Scientist: A tyrosine on one of the target's helices meets both CDR1 and CDR2 of our nanobody. The target is a helicase-associated domain-containing protein from Flavobacteriaceae, possibly just one domain of it.

Target sequence: MIHPQIKKSFLWSHFDFTNPQHRYVLSLAMQFGWSKIHPITGKQVADLGALDKWLKGKSKIGQSPVLKPLMEMTPTETSRIIVALENMVAKKHEA

Starting nanobody: EVQLLESGGGEVQPGGSLRLSCAASGFTSGINIMHWYRQAPGKQREWVSTIFMSGITAYASSVKGRFTISRDNAKNTLYLQMSSLRAEDTAVYYCAKFSFSANTPPSYDYWGQGTLVTVKP

Modelled complex:
């Protein structure tokens, strides 16, 4: 089943669900609060729009340390954004 | 399928210590963010602590300096070492794990059944 939220516009948060680093990125996004209720399934899913803005450097709460589409990142670059997201989640919990 | 089983709860005097364990089973690879939550009688469930894959930890202000989260990856076990316990720490303690499936979008958390910690007045 393809991901039905993928819009025709190019989202930098477009991801490879078989990639464990990408799955962890989405998990951290949801843990941070970038989540929404899927209108068809009723389940919580990652808010790809919020993640897209952060990856593009357009979020008011901060920006990704790697400004490129998730699908174009090397594993090392993906690890850098993972650590950034972990710190964001930790700070949100501790605030 | 992930299953979580908490243990180590019990009665303790103020100032005492307990170590809670959470045995995780049913996963072989993937995302491993683990959390402790607690729920006191008549209150909402509250976050206590988190450990991330990188080893970064975070704590609620009410427990920081008294509680330590850790994990043993070889045993698939999460721990919460509690010290300097106070009456306000009385609660059912839950471990939680964020679930992933290759065939569904990521979703929130499996929860264990809980273990009761009672700090006597």
């Amino acid at each position: 089943m393809i991901h039905p939220q993928i819009k025709k516009s190019f989202l930098w948060s477009h991801f490879d669900f078989t990639n464990p680093q990408h799955r962890y990125v989405l998990s951290l996004a949801m843990q941070f609060g970038w989540s929404k209720i899927h209108p068809i399934t009723g389940k919580q899913v990652a808010d790809l729009g919020a993640l897209d803005k952060w990856l593009k450097g357009k979020s008011k709460i901060g920006q990704s340390p790697v400004l490129k589409p998730l699908m174009e990142m090397t594993p090392t670059e993906t690890s850098r954004i993972i650590v950034a997201l972990e710190n964001m989640v930790a700070k949100k919990h501790e605030a | 399928e992930v299953q979580l089983l908490e243990s180590g709860g019990g009665e303790v005097q103020p100032g005492g210590s307990l170590r809670l364990s959470c045995a995780a089973s049913g996963f072989t690879s993937g995302i491993n963010i683990m959390h402790w939550y607690r729920q006191a009688p008549g209150k909402q469930r509250e976050w206590v602590s988190t450990i991330f894959m990188s080893g970064i930890t975070a704590y609620a202000s009410s427990v920081k300096g008294r509680f330590t989260i850790s994990r043993d990856n070889a045993k698939n076990t999460l721990y919460l070492q509690m010290s300097s316990l106070r009456a306000e720490d009385t609660a059912v303690y839950y471990c939680a794990k964020f679930s992933f499936s290759a065939n569904t979008p990521p979703s929130y958390d499996y929860w264990g059944q809980g273990t009761l910690v009672t700090v006597k007045p």

How should I read the comparisons?

Colleague: Every structure and binding outcome here is computed, and none is measured. Each candidate is compared with the template, the best design so far. Numbering runs sequentially along each chain, without an antibody scheme.

Scientist: Take S to L at position 101, in CDR3, where the serine has no steady target contact. What happens?

Colleague: Predicted binding is about the same, so the template stays. The leucine rests against the target's R23, to no apparent benefit.

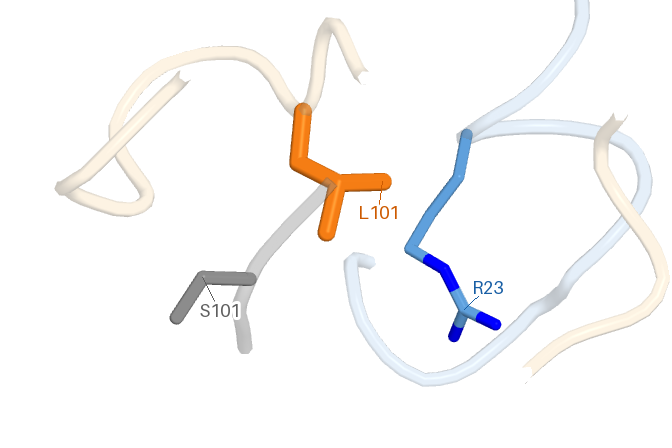
S to L at position 101 near target R23, with the old binder overlaid on the new pose, the old side chain gray, the new orange and target residues blue. Only one of the repeated predictions is pictured each time, with dashes for its possible hydrogen bonds; the discussion ignores those that don't recur across predictions.

Scientist: The binder's A58, in CDR2, sits against the target's A90 and E94. What about A to K at position 58?

Colleague: That is predicted to diminish binding sharply, and no reliable pose emerges. Lysine could in principle pair with a glutamate, but probably lacks room against this helix.

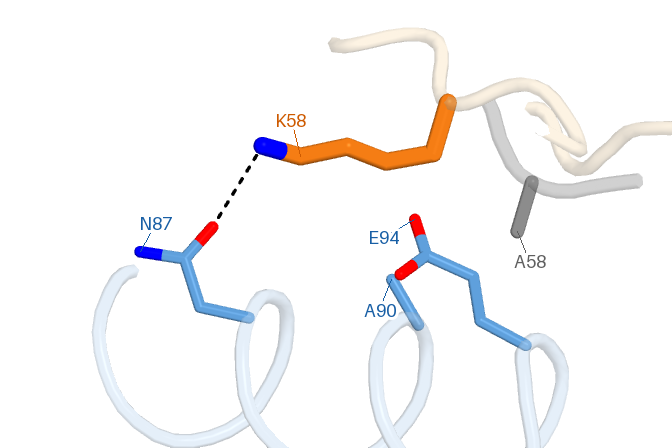
A to K at position 58, with target N87, A90 and E94.

Scientist: And A to S at position 102, where CDR3 grazes the target's F17?

Colleague: This candidate outperforms the template in silico and replaces it. The serine brushes the target's F17 and R23, contacts too light to explain the gain.

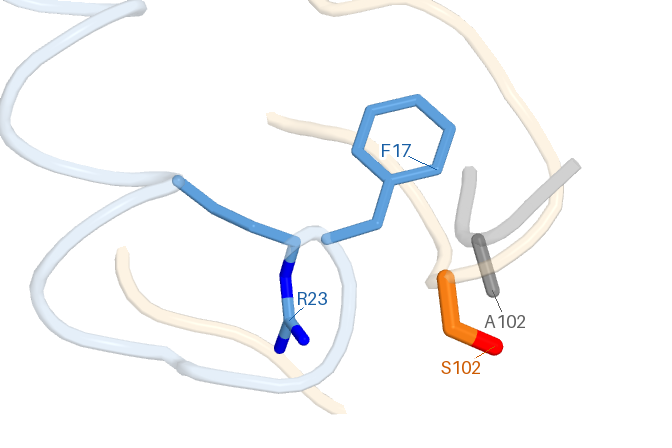
A to S at position 102, with target F17 and R23.

Scientist: F98 in CDR3 lies against the target's S27, M30 and Q31. How does F to A at position 98 fare?

Colleague: It comes out about level in silico and is not kept. The pose shifts, and the alanine only skims the target's Q31, so the ring seems dispensable.

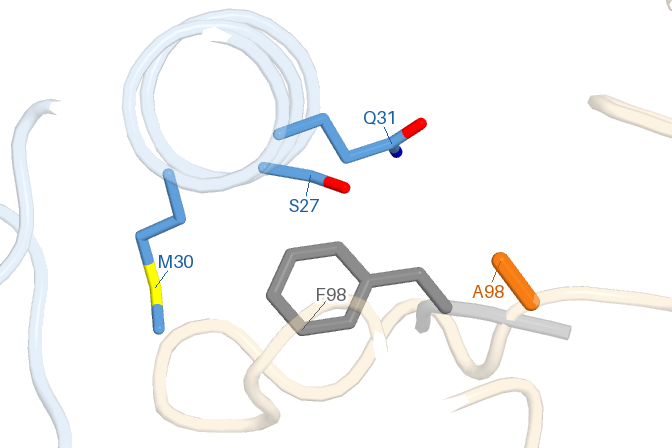
F to A at position 98, with target S27, M30 and Q31.

Scientist: What of I to V at position 56? That CDR2 isoleucine lightly touches the target's E86 and N87.

Colleague: The candidate is a poorer predicted binder. Valine settles against the target's E86, but the binder's S54 loses its backbone hydrogen bond to that glutamate, which may be the cost.

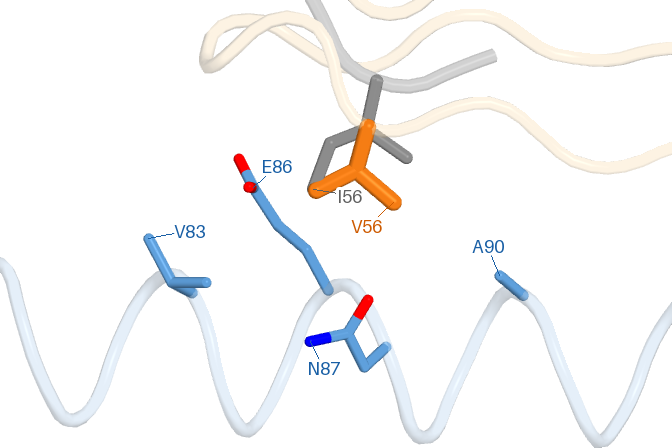
I to V at position 56, with target V83, E86, N87 and A90.

Scientist: Consider F to R at position 52 with M to G at position 53, both in CDR2. The phenylalanine nestles among the target's L28, E86, V89 and A90, while the methionine meets the target's Y24 through packing and a backbone hydrogen bond.

Colleague: Together they are computed to be highly unfavorable, leaving no trustworthy pose. A charge in a largely nonpolar patch or a looser backbone could be responsible.

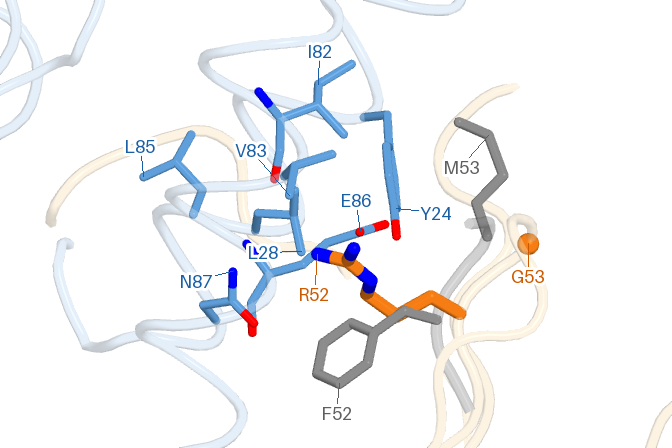
F to R at position 52 and M to G at position 53, overlaid on the earlier pose, with target Y24, L28 and E86.

Scientist: What about A to F at position 58, the alanine facing the target's A90 and E94?

Colleague: This is expected to be a much weaker binder, with no dependable placement. An uncharged ring fares like lysine, which points to size as the problem.

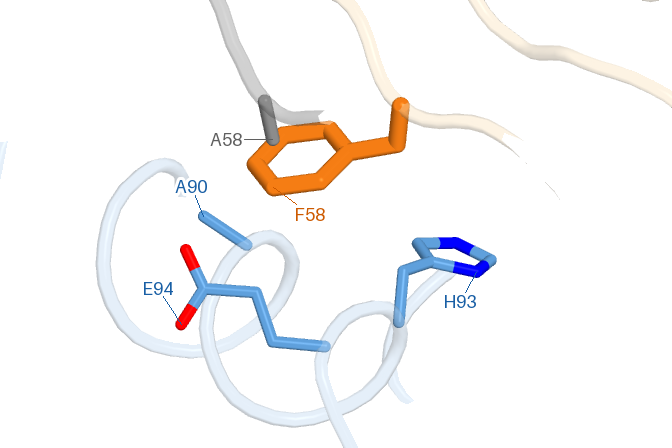
A to F at position 58, with target A90, H93 and E94.

Scientist: T104 in CDR3 just reaches the target's F17. Does T to L at position 104 matter?

Colleague: Predicted binding hardly moves, and the template stands. The leucine finds no lasting contact, suggesting a peripheral position.

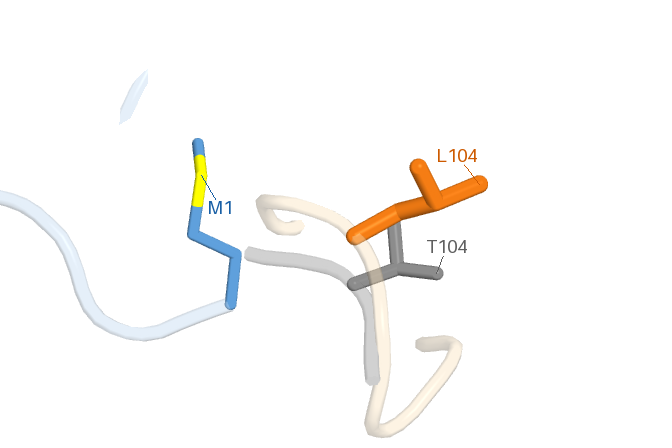
T to L at position 104, with target M1.

Scientist: Now pair M to Q at position 53 with S to L at position 107. The methionine leans on the target's Y24, and the CDR3 serine grazes the target's M30 and Q44.

Colleague: The pair is predicted to boost binding greatly, and both changes enter the template. The glutamine keeps the Y24 contacts and adds a backbone hydrogen bond to the target's E86, while the leucine covers the target's S27 and M30. The binder's N32 and F100 gain packing with target Y24 and L26 respectively, while its I33 and F98 lose target L28 and S27. Either the added bond or the nonpolar cover may help, but neither change is isolated.

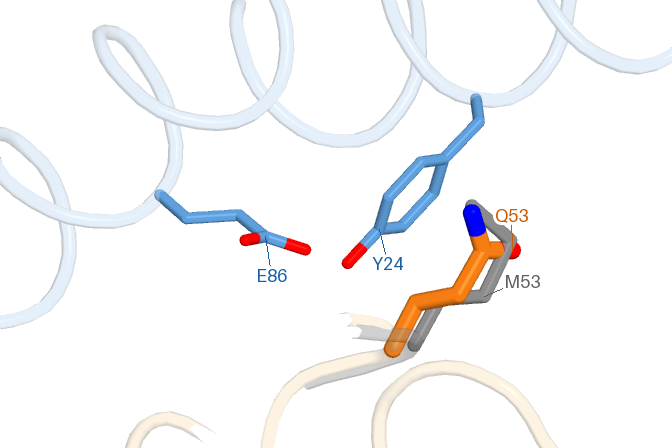
M to Q at position 53, with target Y24 and E86.

Scientist: How about A to L at position 58 with S to T at position 102? The alanine abuts the target's A90 and E94, and the serine skims its F17 and R23.

Colleague: That candidate underperforms badly in silico, and its pose is uncertain. Crowding at 58 would fit the lysine and phenylalanine results, though the threonine may contribute.

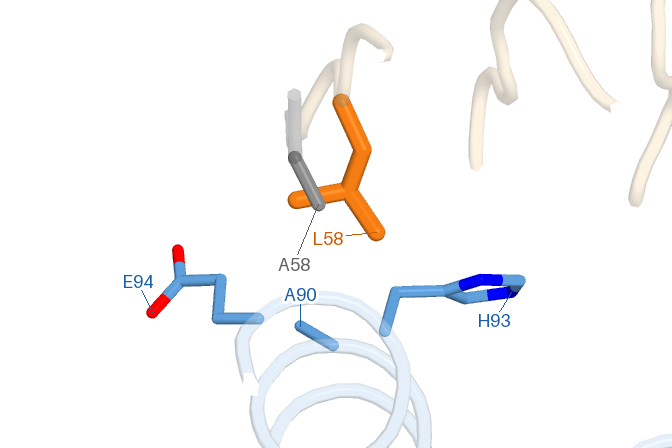
A to L at position 58, with target A90, H93 and E94.

Scientist: The binder's F98 now rests on the target's Q31. What does F to Q at position 98 do?

Colleague: It is predicted to diminish binding. The glutamine keeps that packing and hydrogen-bonds to Q31, but the binder's N32 and F100 lose contact with target Y24 and F17. Since alanine is tolerated in an earlier template, those indirect losses may matter more than the missing ring.

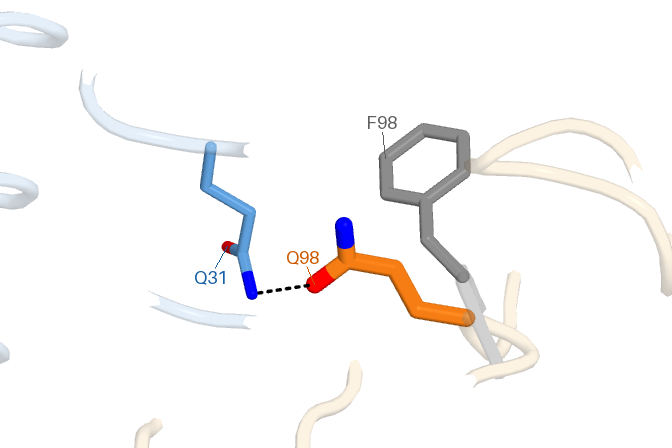
F to Q at position 98, with target Q31.

Scientist: And H to Q at position 35? This CDR1 histidine hydrogen-bonds to the target's Q31.

Colleague: The result is a far poorer predicted binder. The glutamine merely brushes the target's Q31 and H93. The binder's I31 and I33 pick up target Y24 and L28, while its N32 and F100 lose target Y24 and S27. The rigid histidine probably positions a bond that steadies the interface.

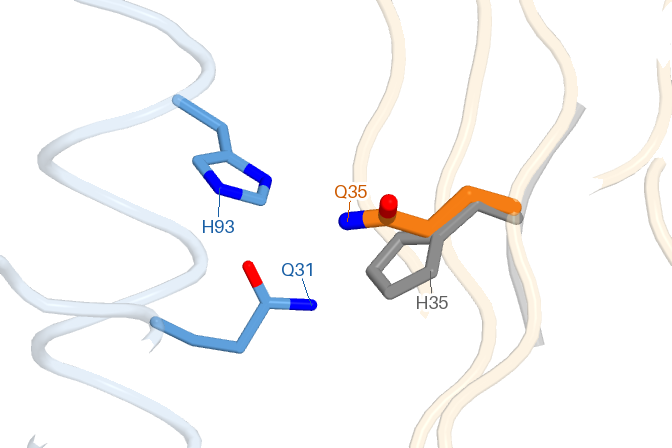
H to Q at position 35, with target Q31 and H93.

Scientist: P106 in CDR3 lies against K43, on a target strand. What about P to T at position 106?

Colleague: The change is computed to be favorable and joins the template. Threonine meets the same lysine, so the contacts don't explain why. Perhaps the loop benefits from a freer backbone.

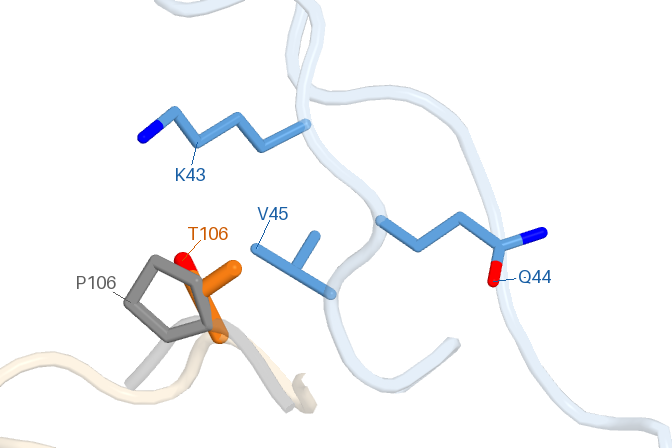
P to T at position 106, with target K43, Q44 and V45.

Scientist: Take Q to V at position 53. The glutamine presses on the target's Y24, with backbone hydrogen bonds to it and to target E86.

Colleague: That is expected to be a weaker binder. Valine keeps those contacts, but the binder's N32 loses Y24. Branching near the backbone may disturb the neighboring loop.

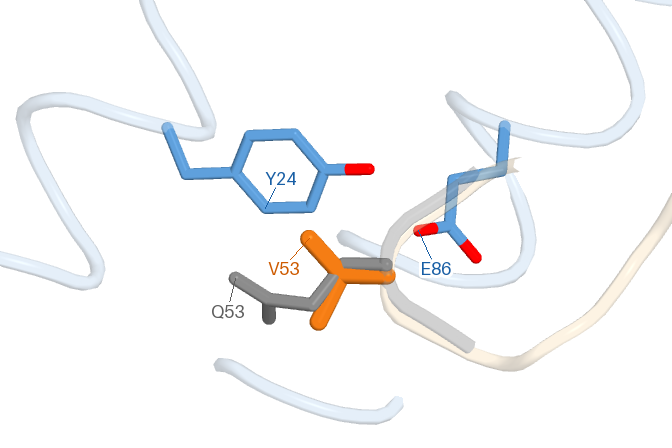
Q to V at position 53, with target Y24 and E86.

Scientist: What about F to D at position 52, replacing the ring amid the target's L28, E86, V89 and A90?

Colleague: It is computed to be strongly unfavorable, with no credible pose. Aspartate likely forfeits nonpolar packing while bringing negative charge near the target's E86.

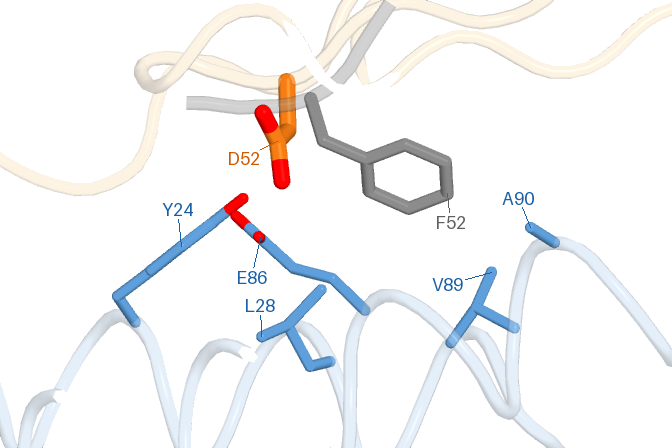
F to D at position 52, overlaid on the earlier pose, with target L28, E86, V89 and A90.

Scientist: And F to N at position 52, in that same patch, with F to L at position 100? The latter ring, in CDR3, spans the target's F17, R23, L26, S27 and M30.

Colleague: In silico the pair underperforms by a wide margin and cannot be placed reliably. Losing the ring at 52 may suffice, so the leucine's own effect is unknown.

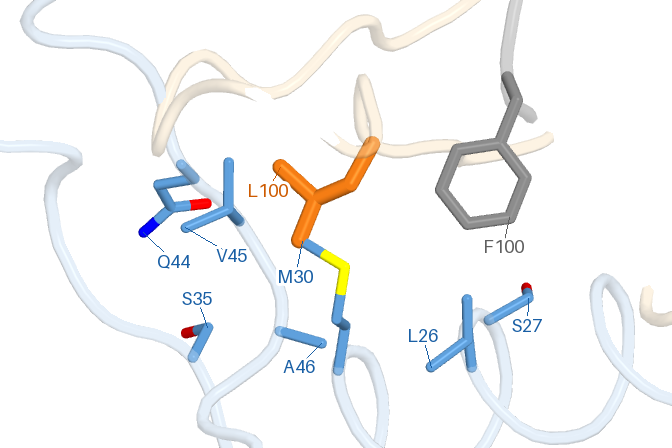
F to L at position 100, overlaid on the earlier pose, with target L26, S27 and M30.

Scientist: S54 in CDR2 makes side-chain and backbone hydrogen bonds to the target's E86. How does S to G at position 54 fare?

Colleague: It is predicted to diminish binding greatly. Glycine scarcely reaches E86, and the binder's Q53 and Y59 lose backbone hydrogen bonds to target E86 and E94. The serine probably anchors CDR2 along this helix.

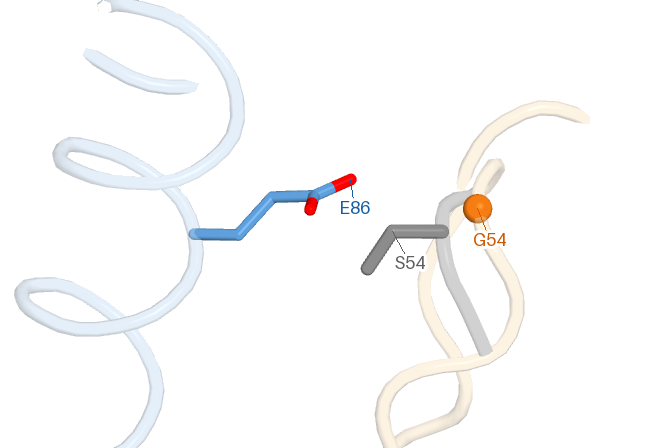
S to G at position 54, with target E86.

Scientist: Which design is best overall?

Colleague: The one carrying M to Q at position 53, A to S at position 102, P to T at position 106 and S to L at position 107. It is a far better predicted binder than the start, with a confidently modelled interface.

Its sequence: EVQLLESGGGEVQPGGSLRLSCAASGFTSGINIMHWYRQAPGKQREWVSTIFQSGITAYASSVKGRFTISRDNAKNTLYLQMSSLRAEDTAVYYCAKFSFSSNTPTLYDYWGQGTLVTVKP

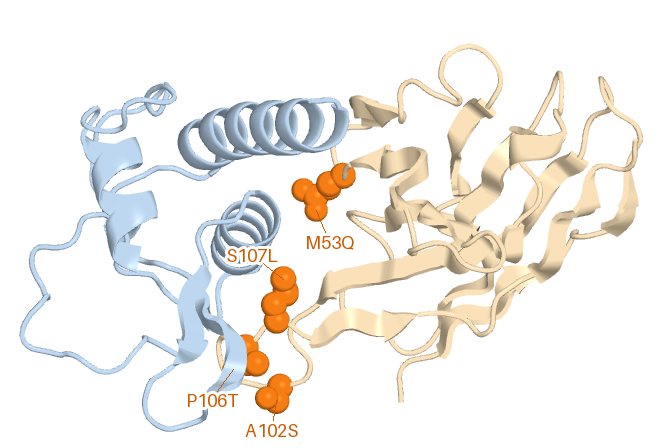
The whole final complex, with the target pale blue, the binder pale orange and side chains differing from the start as orange spheres.

Scientist: So what does this target want from a binder?

Colleague: Along the target helix bearing E86 and E94, the predictions favor a binder with a nonpolar ring at 52, a hydrogen-bonding serine at 54 and a small alanine at 58, while its W47, Y59 and K64 engage E94. They also favor histidine at 35 bonding to the target's Q31, and glutamine at 53 on the target's Y24 together with leucine at 107 on its S27 and M30. In CDR3, F100 supplies broad packing, and serine at 102 and threonine at 106 are preferred for unclear reasons.

They argue against bulk at 58, charged or polar replacements at 52, glycine at 54, valine at 53 or 56, and glutamine at 35 or 98.